# Side-chain changes in a nanobody against a PTS IIA component

The target is the cellobiose-specific IIA component of the PTS system from Breznakia.

Target sequence: MSKYEMEAFQIILHSGNARSSAYEAIASARNDDLGIANTKIEEARNEIVLAQKEHAKLLQRSTVENMEIDLLMMHAEDHVASSQVAVDLIQEMIRMYERFGDQHG

Starting nanobody (VHH), numbered sequentially along the chain: EVQLVESGGGLVQPGGSLRLSCVGSGRFDDVLAVGWYRQAPGQEPEFLARIFSDGFINYADSVKGRFTISRDLAKSTVYLQMDYLKPEDTAVYYCNAFEARRQEQAWGQGTQVTVSS

Co-folded model of the target and the binder:
Amino acid sequence: MSKYEMEAFQIILHSGNARSSAYEAIASARNDDLGIANTKIEEARNEIVLAQKEHAKLLQRSTVENMEIDLLMMHAEDHVASSQVAVDLIQEMIRMYERFGDQHG
Amino acid sequence: EVQLVESGGGLVQPGGSLRLSCVGSGRFDDVLAVGWYRQAPGQEPEFLARIFSDGFINYADSVKGRFTISRDLAKSTVYLQMDYLKPEDTAVYYCNAFEARRQEQAWGQGTQVTVSS
């Protein structure tokens, strides 16, 4: 497996982990476990950072090696982009649950 | 860990077809992608086709249109349907899985495909 393939697989892996953690976060928030929800969304953001780091390596390699775009690269790009949007939207949904549960005492 | 076992290889005439099977066991639910590679004597290994756990598929240009990858999730099996076989397709065919948690590859033992008249 080439370094390019490994970088693409790592992007896909970390993007998937981010989505999984984000879905766990919103499920926790729905059950009034906002502490767990905030922990899980932070884990999701850490996975996005890892995916973005691998994405940067892939972009640098493609520039230096003048690589053509292929379906594997496009698939990896789809994963990081869609996961970033999903995490951002779920974060906002968690904030909505916090507002509903945030009673002025 | 994941274990992979290939089968379905053999001798076939030019223009014929074969279907290879890759049966996975162990932590097969942890696999991000399953792919097929081949290696002829004295040649570098060649990527052929890959299917991701989400169903995305990519093919090498050299086999696009002749080879089809598919899967049966209930049987933990990935298939490579090879049509219009040529003598150039003669090689040992390997199944490969990328394990998500270990971030490592698992390989099968290989199955021989021989295309000759």

All structures and outcomes described here come from computation, and none has been measured experimentally.

## Trial 1: A33T, R50N and N96L

Combining A33T in CDR1, R50N in CDR2 and N96L in CDR3 gives a far poorer predicted binder than the starting design, which remains the parent sequence. Before the changes, binder A33 and R50 rest against target F9, R50 forms a salt bridge with target E5, and binder N96 grazes target M1. The variant cannot be placed reliably on the target. Asparagine lacks the charge needed for the salt bridge, but any of the changes could be responsible.

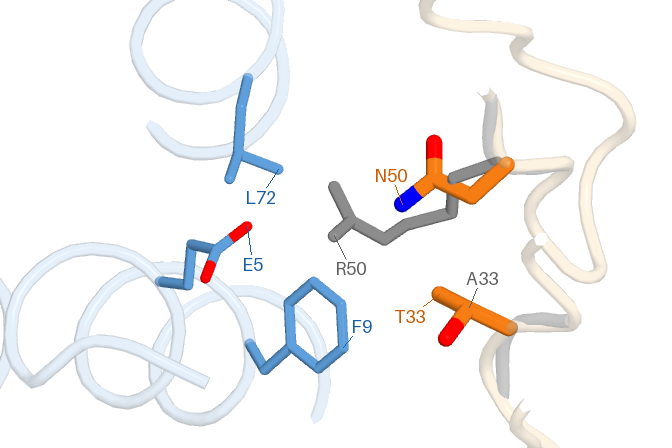
R50N and A33T, overlaid on the parent's pose near target E5, F9 and L72, with old side chains in gray, new ones in orange and target residues in blue. Dashes in these pictures mark polar contacts in a single prediction; the text goes by what most predictions agree on, which may be fewer bonds.

## Trial 2: A33I, R50V and Q105Y

With A33I, R50V and the CDR3 change Q105Y, the nanobody is a much poorer predicted binder. In the parent sequence, binder Q105 lies against target M1, while A33 and R50 meet target F9. No dependable complex emerges afterward. Branched side chains may crowd F9, and valine cannot pair with target E5, although the trial does not separate these effects.

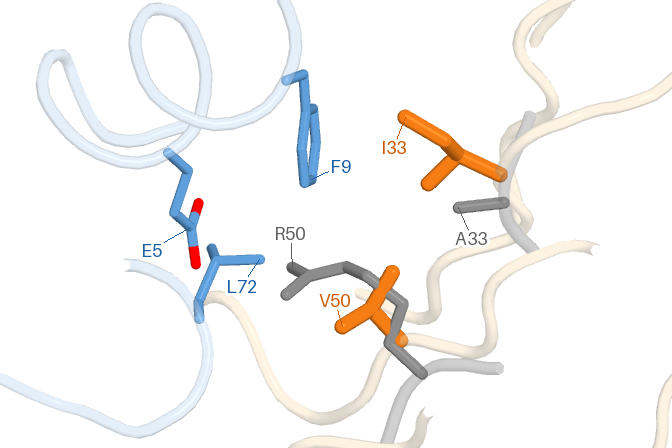
R50V and A33I beside target E5, F9 and L72.

## Trial 3: D54N, F56W and A100K

The CDR2 changes D54N and F56W, together with A100K in CDR3, make a far poorer predicted binder. Binder D54 originally hydrogen-bonds to target H75 and H79, F56 lies against target L71 and H75, and A100 just reaches target L13. The variant's binding geometry is uncertain. An amide may suit the histidines less than a carboxylate does, or tryptophan may be too large, but no single cause is isolated.

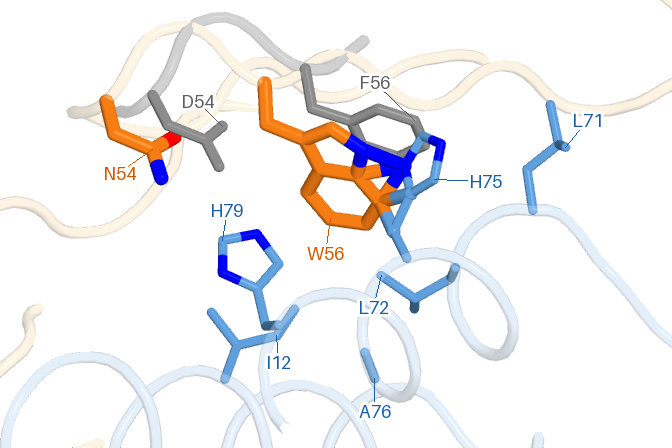
F56W and D54N with target I12, L71, L72, H75, A76 and H79.

## Trial 4: L32I

On its own, L32I in CDR1 yields a much poorer predicted binder. Binder L32 sits against target I12 and L13, whereas the isoleucine variant has no well-defined placement. The two side chains are equal in size and similarly hydrophobic, so shape is the likely issue: branching next to the backbone may disturb the loop or its fit to the target helix.

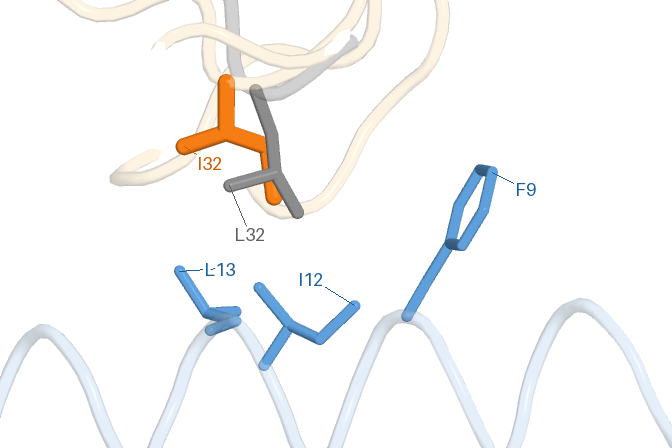
L32I next to target F9, I12 and L13.

## Trial 5: F52G

The CDR2 change F52G produces a far poorer predicted binder. The ring of binder F52 occupies a largely nonpolar patch formed by target F9, I12, L72 and H75, and with glycine the complex is no longer modelled with confidence. Removing the whole side chain probably leaves this patch uncovered and may also loosen the loop.

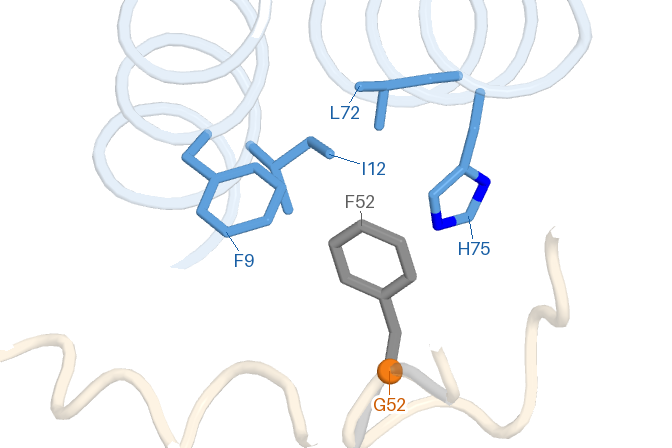
F52G, overlaid on the parent's pose, among target F9, I12, L72 and H75.

## Trial 6: R50K

A nanobody carrying only R50K is a much poorer predicted binder. The arginine pairs with target E5 and leans on target F9, while the lysine variant finds no reliable position. Positive charge alone therefore seems insufficient. Arginine's longer reach and flat guanidinium group may be what lets it serve both neighbours.

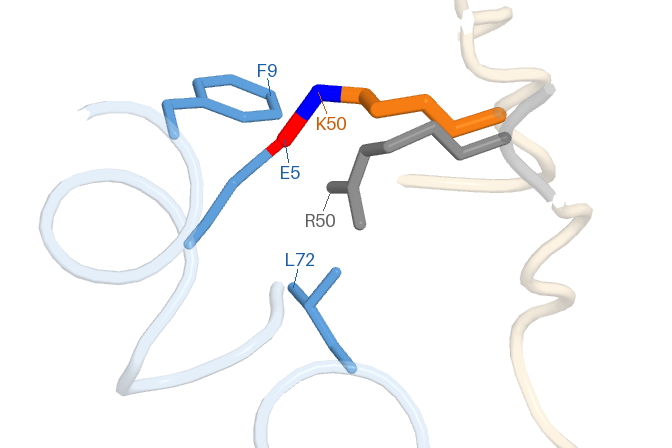
R50K near target E5, F9 and L72.

## Trial 7: F52Y, F56Y and N58D

Changing CDR2 by F52Y, F56Y and N58D results in a far poorer predicted binder. In the parent sequence, the two phenylalanines between them cover target F9, I12, L71, L72 and H75, and binder N58 brushes target L71 and L72. The new contacts cannot be established. Burying added hydroxyl groups could be costly, though their effect is entangled here with that of the new charge.

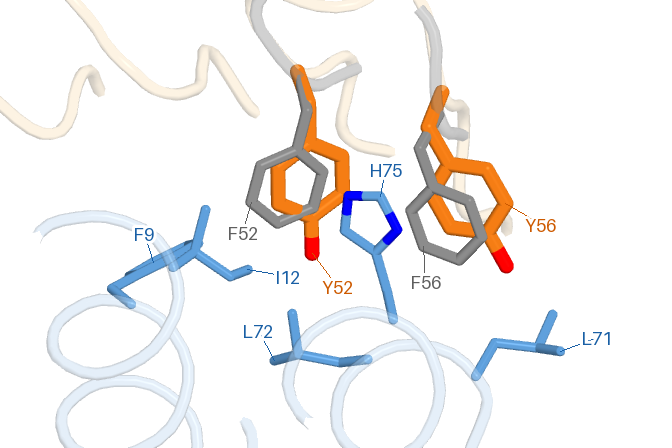
F52Y and F56Y with target F9, I12, L71, L72 and H75.

## Trial 8: R50G

After R50G, the design is a much poorer predicted binder. Glycine can supply neither the salt bridge to target E5 nor the side-chain contact with target F9, and no trustworthy arrangement of the chains is found. Added backbone flexibility may compound the loss.

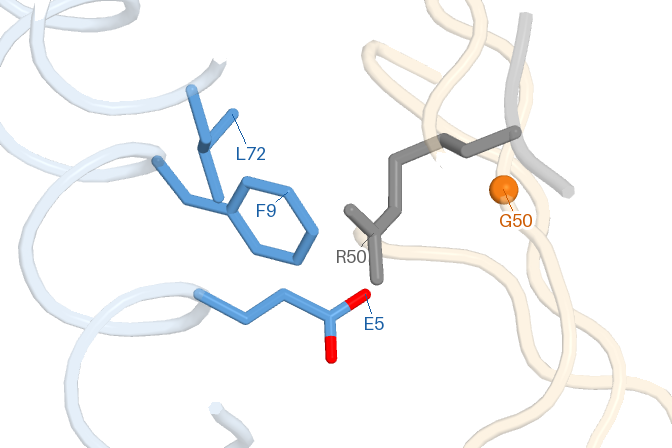
R50G beside target E5, F9 and L72.

## Trial 9: V34L, N58D and A100R

Together, V34L in CDR1, N58D in CDR2 and A100R in CDR3 give a better predicted binder, which becomes the parent sequence. Binder residue 34 has no consistent target contact before or after, and residue 58 still only skims target L71 and L72. The clearest difference is at position 100, where arginine settles against target L13, a residue that alanine scarcely reached. Elsewhere, contact with target M1 passes from binder Q105 to framework Y37.

The long aliphatic stem of arginine plausibly suits a leucine neighbour, but the gain belongs to the set as a whole. N58D is tolerated in this setting, which points suspicion in trial 7 toward the tyrosines.

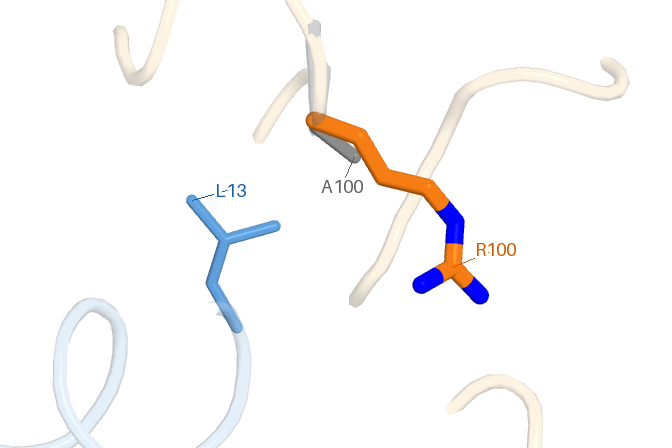
A100R alongside target L13.

## Trial 10: R50I

Introducing R50I into the new parent sequence makes it a far poorer predicted binder. The arginine's contacts with target E5 and F9 give way to an uncertain complex. Isoleucine offers nonpolar surface for F9 but nothing for the carboxylate of E5, suggesting that hydrophobicity alone is also insufficient here.

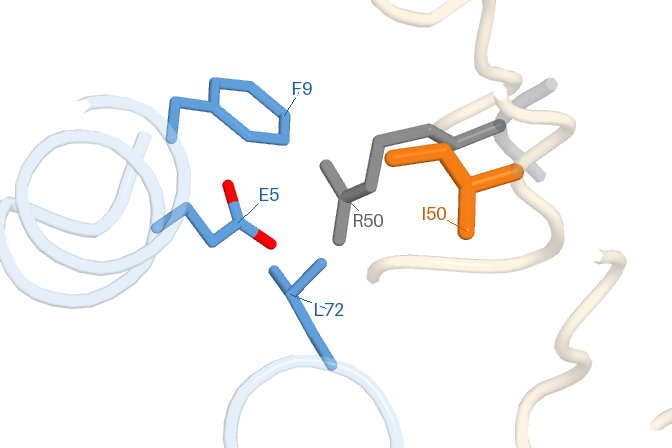
R50I with target E5, F9 and L72.

## Trial 11: F52Y

Taken singly, F52Y gives a much poorer predicted binder. Phenylalanine fits among target F9, I12, L72 and H75, but the tyrosine variant cannot be positioned with any assurance. The only addition is a hydroxyl group, which probably lacks either room or a hydrogen-bonding partner. This change could have been enough to cause the result of trial 7.

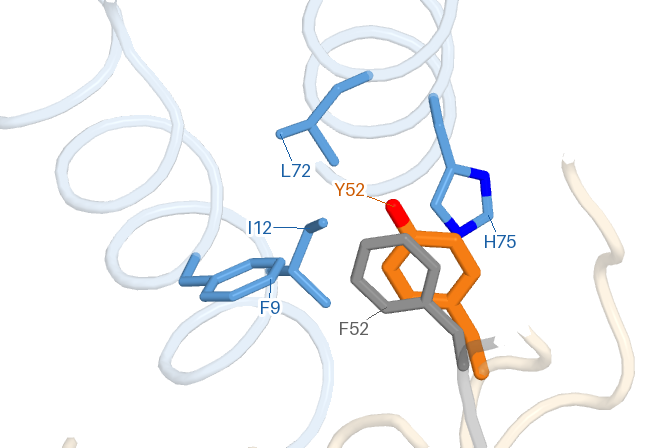
F52Y among target F9, I12, L72 and H75.

## Trial 12: R50N

The R50N variant, now without its companions from trial 1, is a far poorer predicted binder. A short, neutral amide cannot reproduce the salt bridge to target E5 and is unlikely to cover target F9 as arginine does. As with lysine, glycine and isoleucine, the binding mode is left unresolved, consistent with a need for both charge and shape.

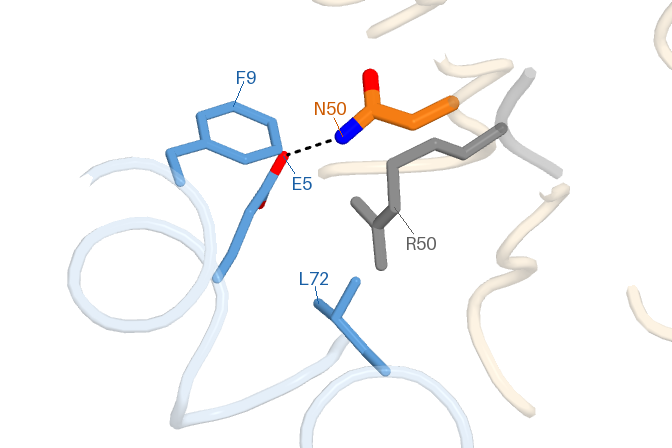
R50N near target E5, F9 and L72.

## Trial 13: Q105L

The CDR3 change Q105L makes a better predicted binder and is carried into the parent sequence. By this stage binder Q105 rests against target M6, and leucine keeps the same partner. The benefit probably comes from a closer chemical match, with a hydrocarbon side chain replacing a polar amide beside the nonpolar methionine.

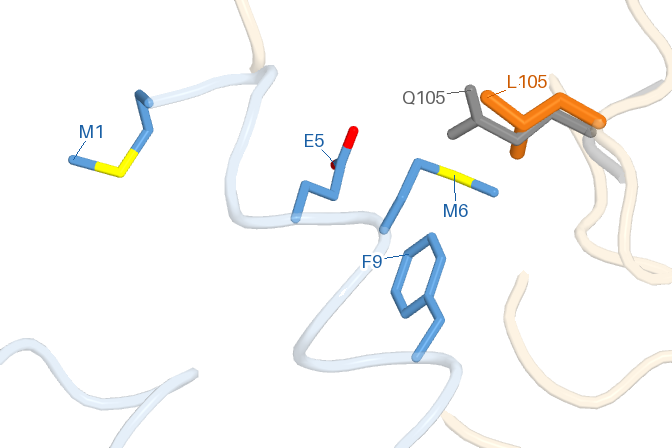
Q105L with target M1, E5, M6 and F9.

## Trial 14: F52L

With F52L, the nanobody is a better predicted binder, and this variant becomes the parent sequence. Leucine makes only light contact with target F9, I12, L72 and H75, where phenylalanine pressed closely. Meanwhile, binder R50 gains a contact with target L72.

Lighter contact does not itself explain an improvement. One reading, consistent with the glycine and tyrosine results, is that this site needs some nonpolar bulk but has limited room, and that leucine lets neighbouring side chains settle more comfortably.

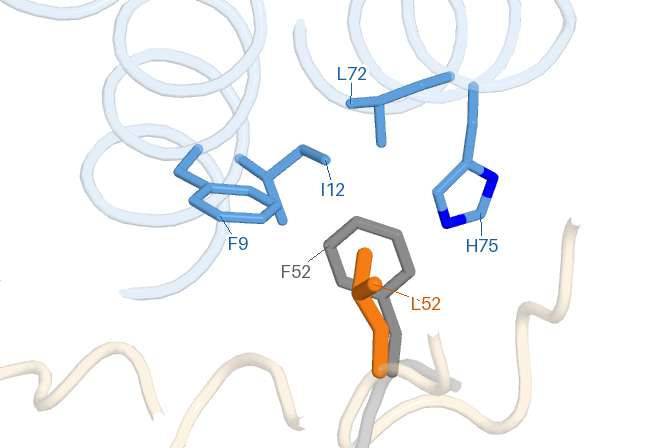
F52L beside target F9, I12, L72 and H75.

## Trial 15: A33Y, D54Y and D58Y

Placing tyrosines in CDR1 and CDR2 through A33Y, D54Y and D58Y leaves a much poorer predicted binder. In the parent sequence, binder A33 meets target F9, D54 hydrogen-bonds to target H75 and H79, and D58 now lies against target L71. The variant has no convincing fit. Crowding by the large rings and loss of the aspartate's hydrogen bonds are both plausible causes.

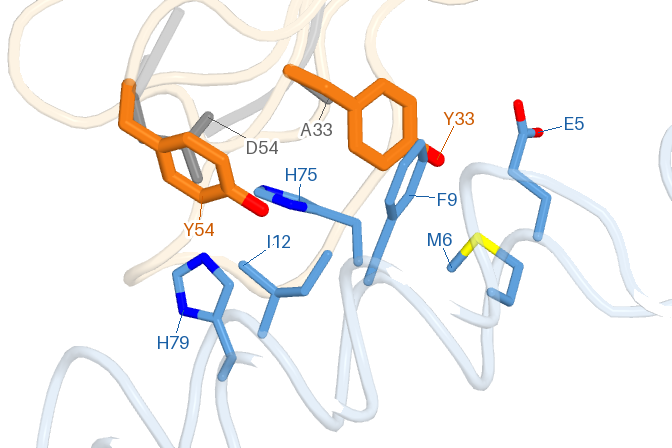
D54Y and A33Y, overlaid on the parent's pose, with target E5, M6, F9, I12, H75 and H79.

## Trial 16: F98I

F98I in CDR3 turns the parent sequence into a far poorer predicted binder. Binder F98 spans target M6 and F9, whereas isoleucine retains only F9. Binder L32 also loses target I12, although L105 picks up target M1. The broad aromatic ring appears to bridge neighbouring turns of the target helix in a way that the shorter, branched side chain cannot.

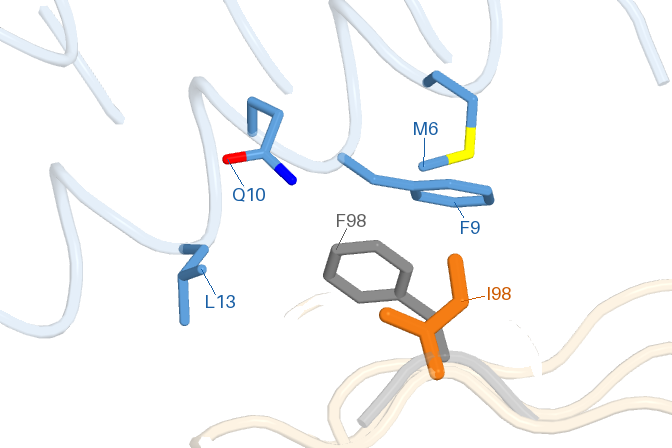
F98I next to target M6, F9, Q10 and L13.

## Trial 17: L32M

The L32M variant is a comparable predicted binder, and the parent sequence keeps leucine. Methionine preserves the contacts with target I12 and L13 and also reaches target F9, without evident benefit. Alongside trial 4, this suggests that the position accepts nonpolar side chains that do not branch next to the backbone.

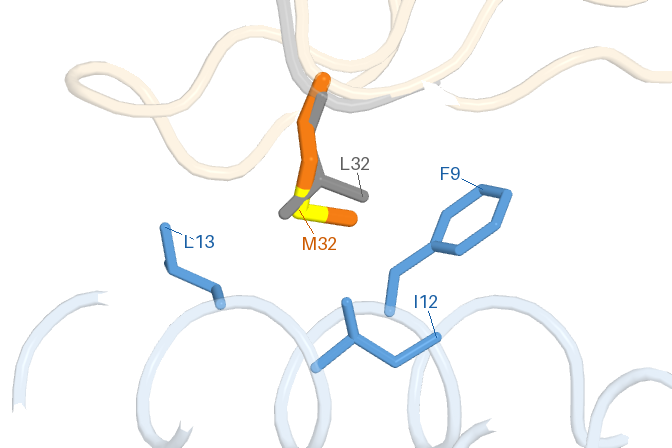
L32M with target F9, I12 and L13.

## Trial 18: R100K

R100K gives neither a better nor a poorer predicted binder to any clear degree, so arginine stays. Lysine lies against target L13 as arginine does, and binder L32 gains a contact with target F9. A long, positively charged side chain of either kind seems adequate here, in contrast to position 50.

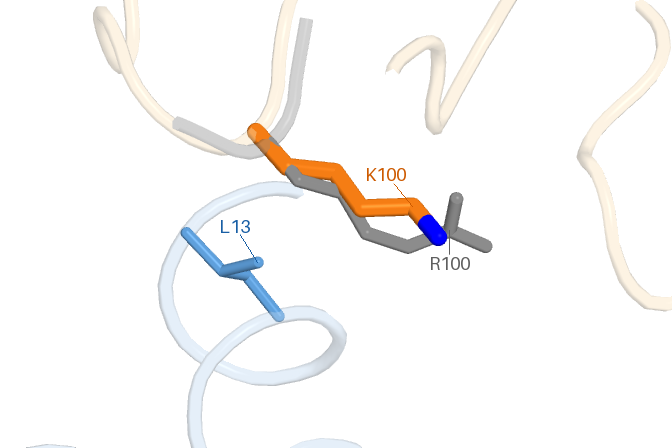
R100K alongside target L13.

## The resulting design

The best design is that of trial 14. It carries V34L, F52L, N58D, A100R and Q105L, has a confidently modelled interface, and is a far better predicted binder than the starting nanobody.

Final sequence: EVQLVESGGGLVQPGGSLRLSCVGSGRFDDVLALGWYRQAPGQEPEFLARILSDGFIDYADSVKGRFTISRDLAKSTVYLQMDYLKPEDTAVYYCNAFERRRQELAWGQGTQVTVSS

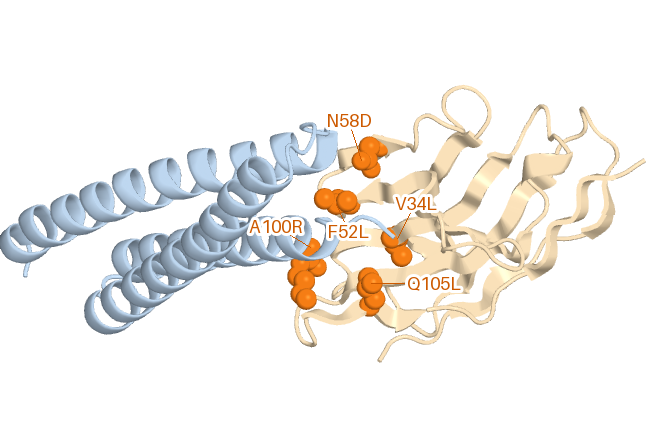
The whole final complex, with the target in pale blue, the binder in pale orange and the side chains that differ from the start as orange spheres.

## What this target wants from a binder

The predictions favor nonpolar coverage of the target's helical surface at M6, F9, I12, L13, L71 and L72, supported by specific polar contacts. The clearest preference is for arginine at binder position 50, which pairs with target E5 while lying against F9 and L72. Binder D54 hydrogen-bonds to target H75 and H79, the small A33 meets target F9, and the aromatic F56 covers target L71, L72 and H75. Those three binder residues are changed only in combinations, so their individual requirements are less certain.

Among the binder's hydrophobic positions, the predictions favor phenylalanine at 98, leucine or methionine at 32, leucine over phenylalanine at 52, and leucine over glutamine at 105. Arginine and lysine serve about equally at 100, joining binder Q103 against target L13. The framework also takes part in the final model: Y37 hydrogen-bonds to target E5, P45 makes a backbone hydrogen bond with target M1, and W107 rests against that same methionine.

The predictions disfavor replacing binder R50, even with lysine, putting isoleucine at 32 or 98, and putting glycine or tyrosine at 52. On this surface, side-chain shape appears to matter as much as chemical class, and closer or more extensive contact does not always make a better predicted binder.